# Redesigning an antibody against a Thiotrichales UPF0033 protein

The target is a UPF0033 domain-containing protein from Thiotrichales.

Target sequence: MKELNLERLLCPMPVIKTQNMLKTMSSGELLKVICTDPGTMYDIPAWCKVNDYKLVESKEIDTKFEFTIGVK

Starting antibody Fv, with each chain numbered sequentially: VH: EVQLVESGGGLVQPGRSLKLSCLASGSTSGIQGMKWIRQAPGKGLEWVASIYTDEDETYYADTVKGRFTISRDNARNTLYLQMTSLRSEDTALYYCAADLESPKPGKLEFWGPGTVVTVSS VL: EIVLTQSPTTMAASPGEKVTLNCLASSSVIYITWYQQKSGASPKLWIYGVRILESGVPNRFSGSGSGTSYSLAISSMEAEDVATYYCLHITLSLIETFGAGTKLELK

Co-folded model of the target and the binder:
């Protein structure tokens, strides 16, 4: 599973970097994304829904936000 | 805490050029993006251009693309806006703004007081 | 190109009243920011990420919305809330667009 560390990046940069990584990935692959900007808890799920990527899991651990995103 | 001070505004004729500067001071190491926003007298806000510190990527409003260039000098903590082919509709108060990561997770944004550009024949 | 339409253009409210300012996008968006600008002052970032209050913003303010319809609400108007409020959209190509603003006045 690929991992993308976007800690300390401010919105909207986490969504942009996530989009760029996912575009390079194949159907069935998973991407783990790690963020710290609280805006990502809204932005990442909303982006996934609009762009038809599967949000497998989202969770807050300590002061970080983790997202697992599937390429359909 | 970041303080921003713009300079370089003035009265110029249409078709001429002007270069604006924005000096950033204080805890500037956390700046992730800087931008120019303008406000014509009695009007609303209009975004002009942005630069992001990651790879110095630049972005422009359609109304200024090809005429204005945003750049920065990291060593001097200064943002620039090189304006060419100025038009009367470019008359505005030009603000500099900077986005920072705060010590607590989240976004902070600081603005300068602005510098006035008047384009008139 | 996304157009943001703010309504009403001007609004007056008495102290203690609930205030709602609207921002309508011409097509679906996922990222709306709000700015407060008092007369003679630089704008201040007020709400980002649709609903995240900037540091120092009173808890009486809230942001909400999805799709094309977004709002800034004040649960109880105070005199210090008199300002012009702008919504802003930032695209994933990092292009920014402001609404025309709503001027909030004290009745």
């Amino acid at each position: 599973m690929k991992e993308l560390n976007l800690e300390r990046l401010l919105c909207p940069m986490p969504v942009i970097k996530t989009q760029n990584m996912l575009k390079t990935m194949s159907s069935g692959e998973l991407l783990k994304v790690i963020c710290t900007d609280p805006g990502t808890m809204y932005d990442i799920p909303a982006w996934c829904k609009v762009n038809d990527y599967k949000l497998v899991e989202s969770k807050e651990i300590d002061t970080k936000f983790e997202f697992t995103i599937g390429v359909k | 805490e970041v303080q921003l001070v713009e300079s370089g505004g003035g009265l110029v004729q249409p078709g001429r050029s002007l270069k604006l500067s924005c000096l950033a001071s204080g805890s500037t190491s956390g700046i992730q993006g800087m931008k120019w926003i303008r406000q014509a007298p009695g009007k609303g806000l209009e975004w002009v251009a942005s630069i992001y510190t990651d790879e110095d990527e630049t972005y422009y409003a359609d109304t200024v693309k090809g005429r204005f260039t945003i750049s920065r000098d990291n060593a001097r903590n200064t943002l620039y806006l090189q304006m060419t082919s100025l038009r009367s509709e470019d008359t505005a108060l030009y603000y500099c703004a900077a986005d920072l990561e705060s010590p607590k997770p989240g976004k902070l944004e600081f603005w300068g007081p602005g510098t006035v550009v008047t384009v008139s024949s | 190109e996304i157009v943001l339409t703010q309504s009403p253009t001007t609004m007056a409210a008495s102290p203690g009243e609930k205030v709602t300012l609207n921002c309508l996008a011409s097509s679906s968006v996922i990222y709306i920011t709000w700015y407060q600008q008092k007369s003679g002052a630089s704008p201040k970032l007020w709400i980002y990420g649709v609903r995240i209050l900037e540091s120092g913003v009173p808890n009486r303010f809230s942001g909400s919305g999805s799709g094309t319809s977004y709002s800034l609400a004040i649960s109880s108007m105070e005199a210090e809330d008199v300002a012009t409020y702008y919504c802003l959209h930032i695209t994933l190509s990092l292009i920014e667009t402001f609404g025309a603003g709503t001027k909030l006045e004290l009745k």

Every structure here is a computed model, and every effect on binding is predicted from those models rather than measured.

1. The first mutant changes light-chain tyrosine 48 to phenylalanine, and it is predicted to bind far less strongly than the parent sequence, here the starting design. This framework tyrosine hydrogen-bonds to target Asp37 through its hydroxyl, which phenylalanine lacks. Losing that bond is a plausible cause, although the mutant cannot be placed reliably on the target. Tyrosine stays.

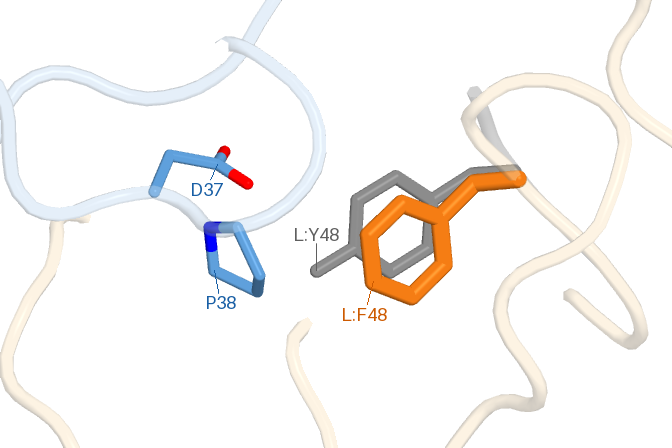
Light-chain tyrosine 48 to phenylalanine, overlaid on the parent's pose, with the old side chain gray, the new one orange, and target Asp37 and Pro38 blue. In every panel, a dashed line is a polar contact in that particular model; some don't hold up in repeat predictions, and the text doesn't count them.

2. With heavy-chain glutamate 101 to proline and proline 105 to glycine, both in CDR-H3, the antibody is a far stronger predicted binder. Position 101 gives up a salt bridge to target Arg8 but still rests against Arg8 and Leu10, while position 105 only grazes the target before and after. The backbones of heavy-chain Ser102 and Pro103 gain hydrogen bonds to target Arg8. Proline restricts a backbone and glycine frees it, so together they may let the loop settle into a better shape. This mutant becomes the parent sequence.

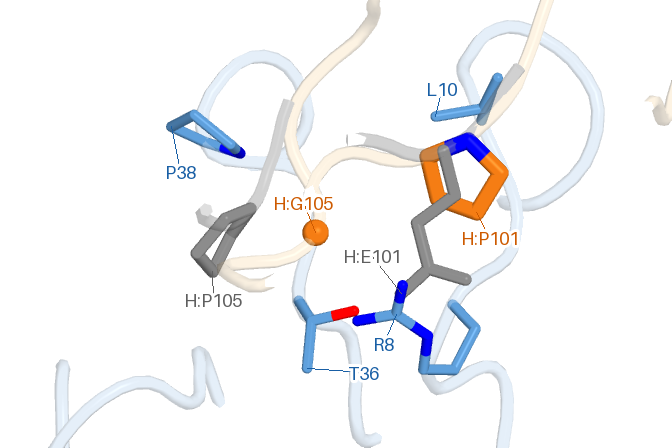
Heavy-chain glutamate 101 to proline and proline 105 to glycine, with target Arg8, Leu10, Thr36 and Pro38.

3. For heavy-chain proline 101 to leucine, the modelled interface is far worse than the parent's. Leucine still meets target Arg8 and Leu10, but both new backbone hydrogen bonds disappear, and heavy-chain Gln32 loses contact with target Leu9. Proline is retained, and its value probably lies in how it holds the neighbouring backbone.

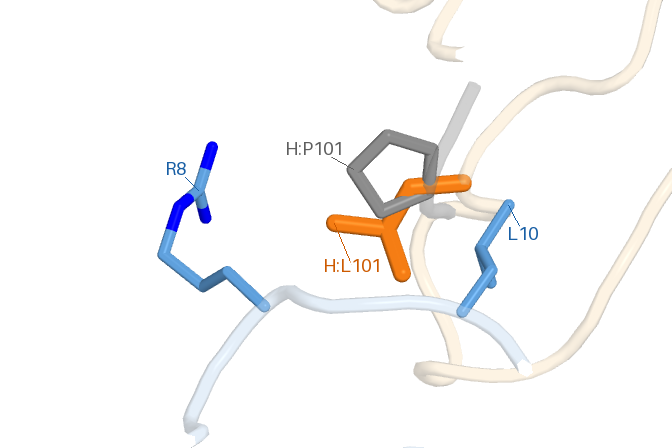
Heavy-chain proline 101 to leucine, beside target Arg8 and Leu10.

4. The expected effect on affinity of heavy-chain glycine 105 to arginine plus light-chain isoleucine 52 to threonine is strongly detrimental. The arginine reaches target Thr36 and Phe65 and forms a salt bridge with Glu60, but the two CDR-H3 backbone bonds to target Arg8 are lost. In CDR-L2, threonine merely brushes target Pro38, where isoleucine sits snugly. Either loss could outweigh the new contacts, and neither change is kept.

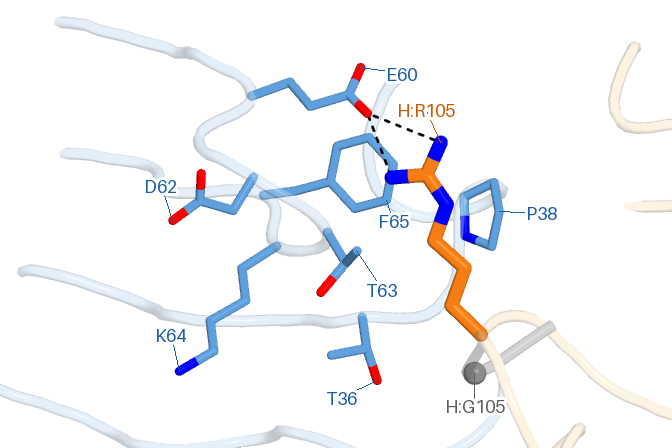
Heavy-chain glycine 105 to arginine, with target residues including Thr36, Glu60 and Phe65.

5. Against the target, the mutant changing light-chain tyrosine 48 to arginine is predicted to perform far worse than the parent sequence. In this parent, tyrosine only skims target Asp37 and Pro38, whereas arginine makes a salt bridge with Asp37. However, the CDR-H3 backbone again lets go of target Arg8, suggesting that an attractive local charge pair can disturb the fit elsewhere. The change is dropped.

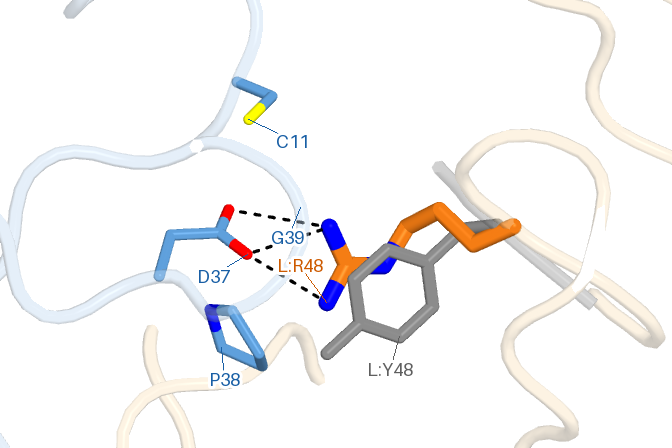
Light-chain tyrosine 48 to arginine, near target Cys11, Asp37, Pro38 and Gly39.

6. Binding is next assessed for heavy-chain leucine 100 to alanine with glycine 106 to arginine, and the mutant is predicted to bind more strongly than its parent. Position 100 remains at the fringe of target Leu10, while arginine lies against target Pro38, which glycine hardly reaches. Elsewhere, heavy-chain Asp99 meets target Leu10, heavy-chain Lys107 hydrogen-bonds to the backbone of target Cys11, and light-chain Tyr48 regains its bond to target Asp37. The pair may seat CDR-H3 better, though their contributions cannot be separated. Both carry forward.

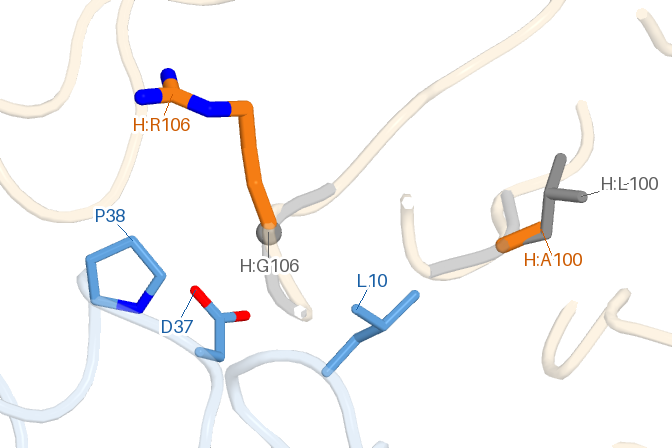
Heavy-chain leucine 100 to alanine and glycine 106 to arginine, with target Leu10, Asp37 and Pro38.

7. Carrying light-chain isoleucine 52 to glycine and leucine 92 to aspartate, the antibody is a far weaker predicted binder than the parent sequence. Glycine gives up the contact with target Pro38. In CDR-L3, aspartate trades hydrophobic packing against target Val15 and Ile16 for a salt bridge with Lys23. The antibody shifts on the target, and heavy-chain residues 101 to 103 lose their hold on target Arg8. Removing two nonpolar supports probably unsettles the pose, and both changes are discarded.

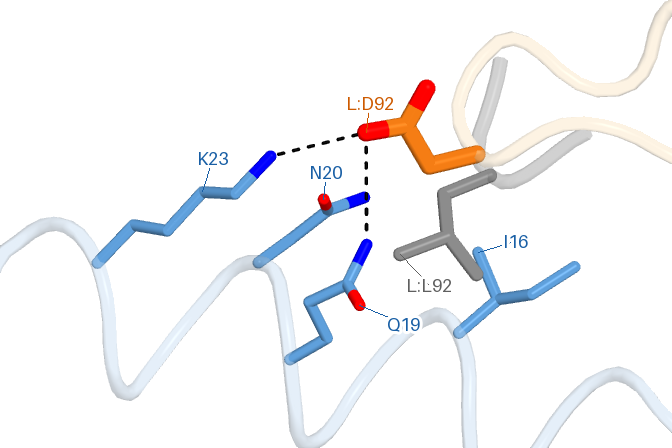
Light-chain leucine 92 to aspartate, with the parent overlaid on the new pose, near target Ile16, Gln19, Asn20 and Lys23.

8. For light-chain tyrosine 31 to phenylalanine, the computed interface is better than the parent's. This CDR-L1 ring keeps its contacts with target Pro12 and Asp43 and adds Val15, while light-chain Leu92 exchanges target Val15 for Trp47. Without its hydroxyl, the ring may be better suited to the nonpolar proline and valine. The mutant becomes the parent sequence.

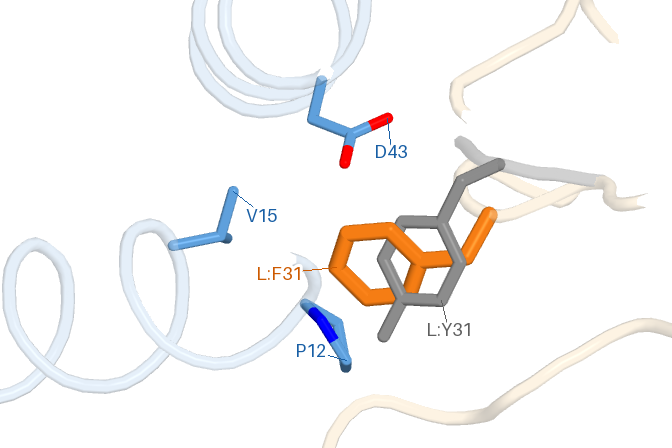
Light-chain tyrosine 31 to phenylalanine, with target Pro12, Val15 and Asp43.

9. The predicted effect of heavy-chain proline 101 to tyrosine on affinity is detrimental. Like leucine, tyrosine preserves contact with target Arg8 and Leu10 while the two neighbouring backbone bonds to Arg8 vanish. Heavy-chain Asp99 also parts from target Leu10. Two quite different replacements now point to a role in shaping the loop, and proline remains.

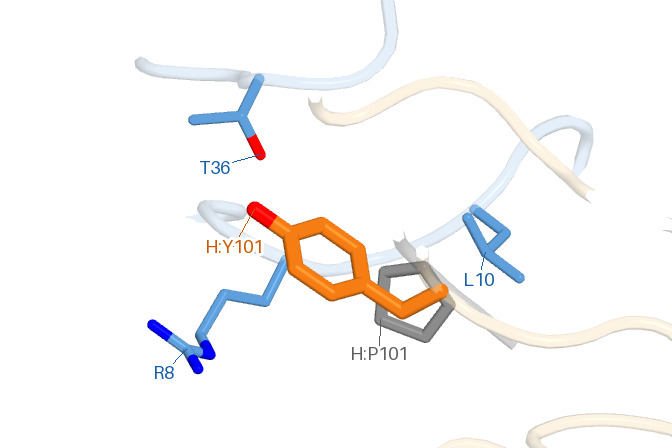
Heavy-chain proline 101 to tyrosine, beside target Arg8, Leu10 and Thr36.

10. Changing light-chain isoleucine 52 to tyrosine gives a mutant expected to perform about on par with the parent sequence. The ring covers target Pro38 and extends to Gly39. Meanwhile, light-chain Tyr70 loses its hydrogen bond to target Tyr42, and light-chain Leu94 leaves target Ile16. The gains and losses may cancel, and isoleucine stays.

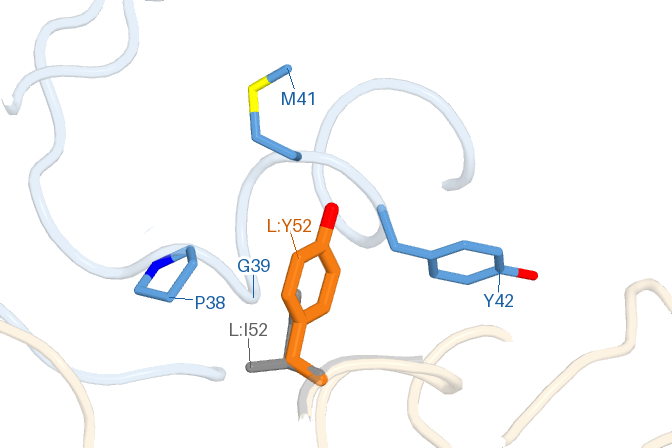
Light-chain isoleucine 52 to tyrosine, with target Pro38, Gly39, Met41 and Tyr42.

11. Light-chain tyrosine 48 to arginine is assessed again in the updated parent sequence, and the mutant is predicted to bind less strongly. This time the salt bridge to target Asp37 replaces both a hydrogen bond to that residue and packing against Asp37 and Gly39. Heavy-chain Lys107 also loses its bond to target Cys11, and light-chain Phe31 its contact with target Pro12. Opposite charge appears to be a poor substitute for the fit of tyrosine, which is kept.

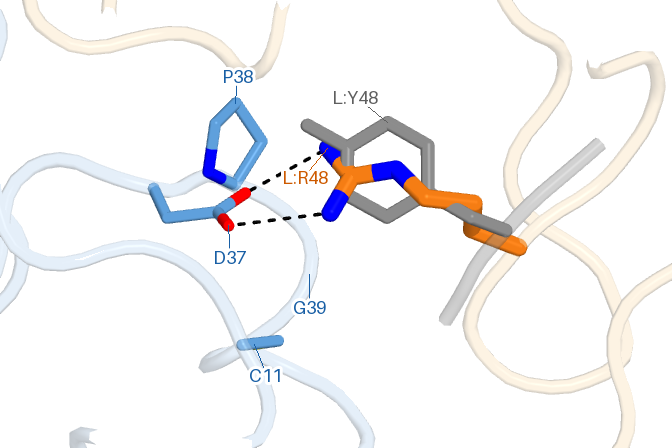
Light-chain tyrosine 48 to arginine in the updated parent, near target Cys11, Asp37, Pro38 and Gly39.

12. With light-chain phenylalanine 31 to tyrosine and tyrosine 48 to histidine, the antibody is a weaker predicted binder. The restored Tyr31 contacts target Cys11 instead of Pro12, Val15 and Asp43. Histidine keeps a hydrogen bond to target Asp37 but lacks the larger ring's packing. Undoing the earlier gain at position 31 could account for the decline, so histidine's own effect is unclear. Neither change is adopted.

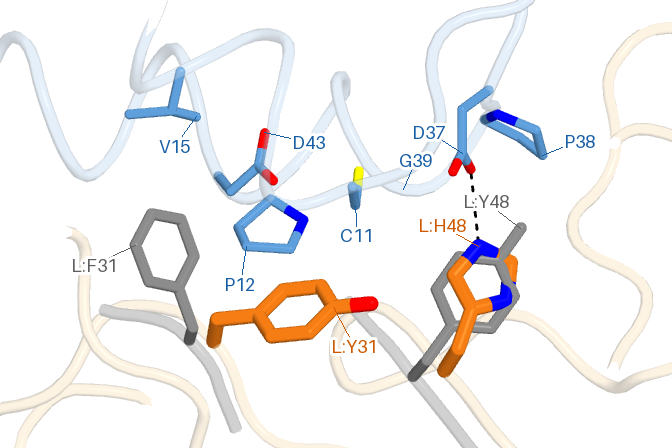
Light-chain phenylalanine 31 to tyrosine and tyrosine 48 to histidine, with target residues including Cys11, Pro12, Val15 and Asp37.

13. For heavy-chain proline 103 to glutamate with light-chain valine 50 to alanine, the modelled interface is about as good as the parent's. Position 103 still hydrogen-bonds to target Arg8, presumably because the bond uses its backbone. In CDR-L2, the smaller alanine still reaches target Tyr42. The pair is tolerated, but the parent sequence stands.

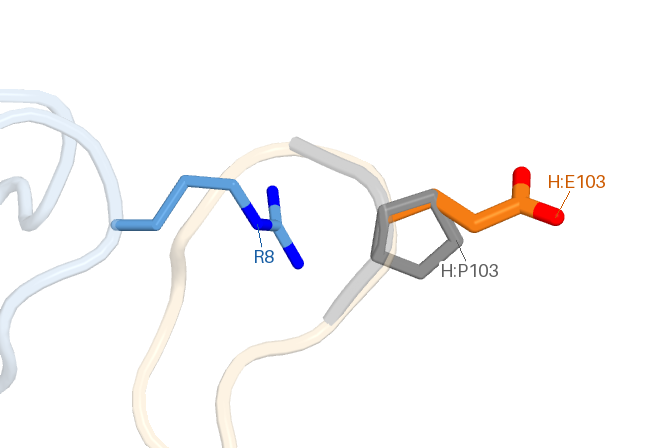
Heavy-chain proline 103 to glutamate, beside target Arg8.

14. The expected effect on affinity of heavy-chain serine 102 to tryptophan is unfavourable. Serine's backbone hydrogen bond to target Arg8 gives way to a glancing contact. Even a backbone bond can depend on the side chain, and the bulky ring may keep this part of the loop from lining up. Serine is retained.

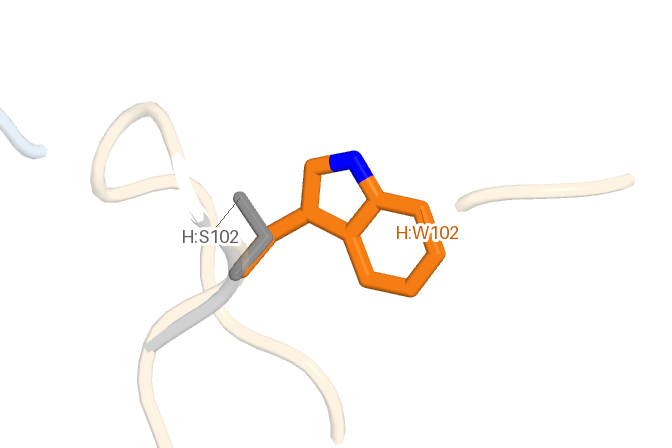
Heavy-chain serine 102 to tryptophan, with no target residue near enough to be drawn.

15. Against the target, the mutant changing heavy-chain glutamine 32 to tryptophan is predicted to perform worse than the parent sequence. This CDR-H1 glutamine hydrogen-bonds to the backbone of target Arg8 and Leu10. Tryptophan lies against target Leu10 and Met13 but makes neither bond, and the salt bridge from heavy-chain Asp54 to target Lys17 also goes. Added nonpolar contact apparently cannot repay these polar losses, so glutamine stays.

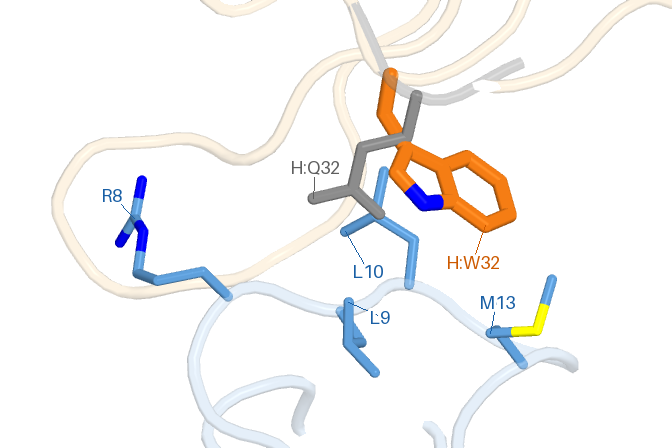
Heavy-chain glutamine 32 to tryptophan, with target Arg8, Leu9, Leu10 and Met13.

16. Binding is assessed for heavy-chain glycine 105 to serine with light-chain isoleucine 30 to threonine, and the mutant is predicted to bind far less strongly than its parent. Serine adds packing and a hydrogen bond at target Thr36, while threonine in CDR-L1 keeps isoleucine's contact with target Trp47. These contacts do not explain the large drop. Neither change carries forward.

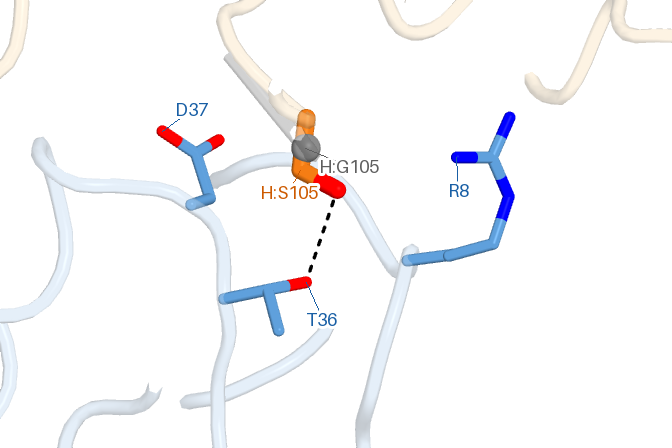
Heavy-chain glycine 105 to serine, near target Arg8, Thr36 and Asp37.

The best design overall is mutant 8, which has a confidently modelled interface and is predicted to bind far better than the starting antibody. Its heavy-chain changes are leucine 100 to alanine, glutamate 101 to proline, proline 105 to glycine and glycine 106 to arginine. Its light-chain change is tyrosine 31 to phenylalanine.

Final sequence: VH: EVQLVESGGGLVQPGRSLKLSCLASGSTSGIQGMKWIRQAPGKGLEWVASIYTDEDETYYADTVKGRFTISRDNARNTLYLQMTSLRSEDTALYYCAADAPSPKGRKLEFWGPGTVVTVSS VL: EIVLTQSPTTMAASPGEKVTLNCLASSSVIFITWYQQKSGASPKLWIYGVRILESGVPNRFSGSGSGTSYSLAISSMEAEDVATYYCLHITLSLIETFGAGTKLELK

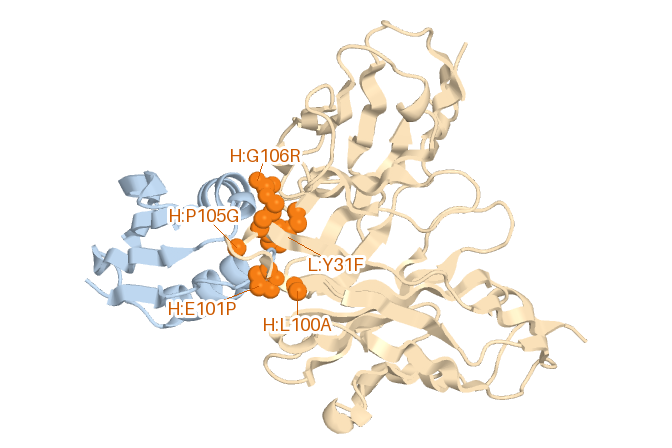
The whole final complex, with the target pale blue, the antibody pale orange, and side chains that differ from the start as orange spheres.

Against this target, the predictions favor a heavy chain that holds the stretch from target Arg8 to Cys11 through hydrogen bonds. Heavy-chain Gln32 and Lys107 offer polar side chains to the target's backbone, while the backbone at heavy-chain 102 and 103 engages target Arg8. Proline at heavy-chain 101 and a small serine at 102 appear to support that arrangement. Glycine is the safest choice at heavy-chain 105, although that position changes only alongside others.

On the light-chain side, the predictions favor mostly nonpolar packing: Phe31 against target Pro12 and Val15, Ile30 against target Trp47, Leu92 and Leu94 around target Ile16, and a substantial side chain such as isoleucine or tyrosine at 52 over target Pro38. Light-chain 48 does best as tyrosine, offering both a ring and a hydroxyl to target Asp37.

The predictions argue against tryptophan at heavy-chain 32 or 102, leucine or tyrosine at heavy-chain 101, and new salt bridges that come at the expense of existing packing or backbone hydrogen bonds.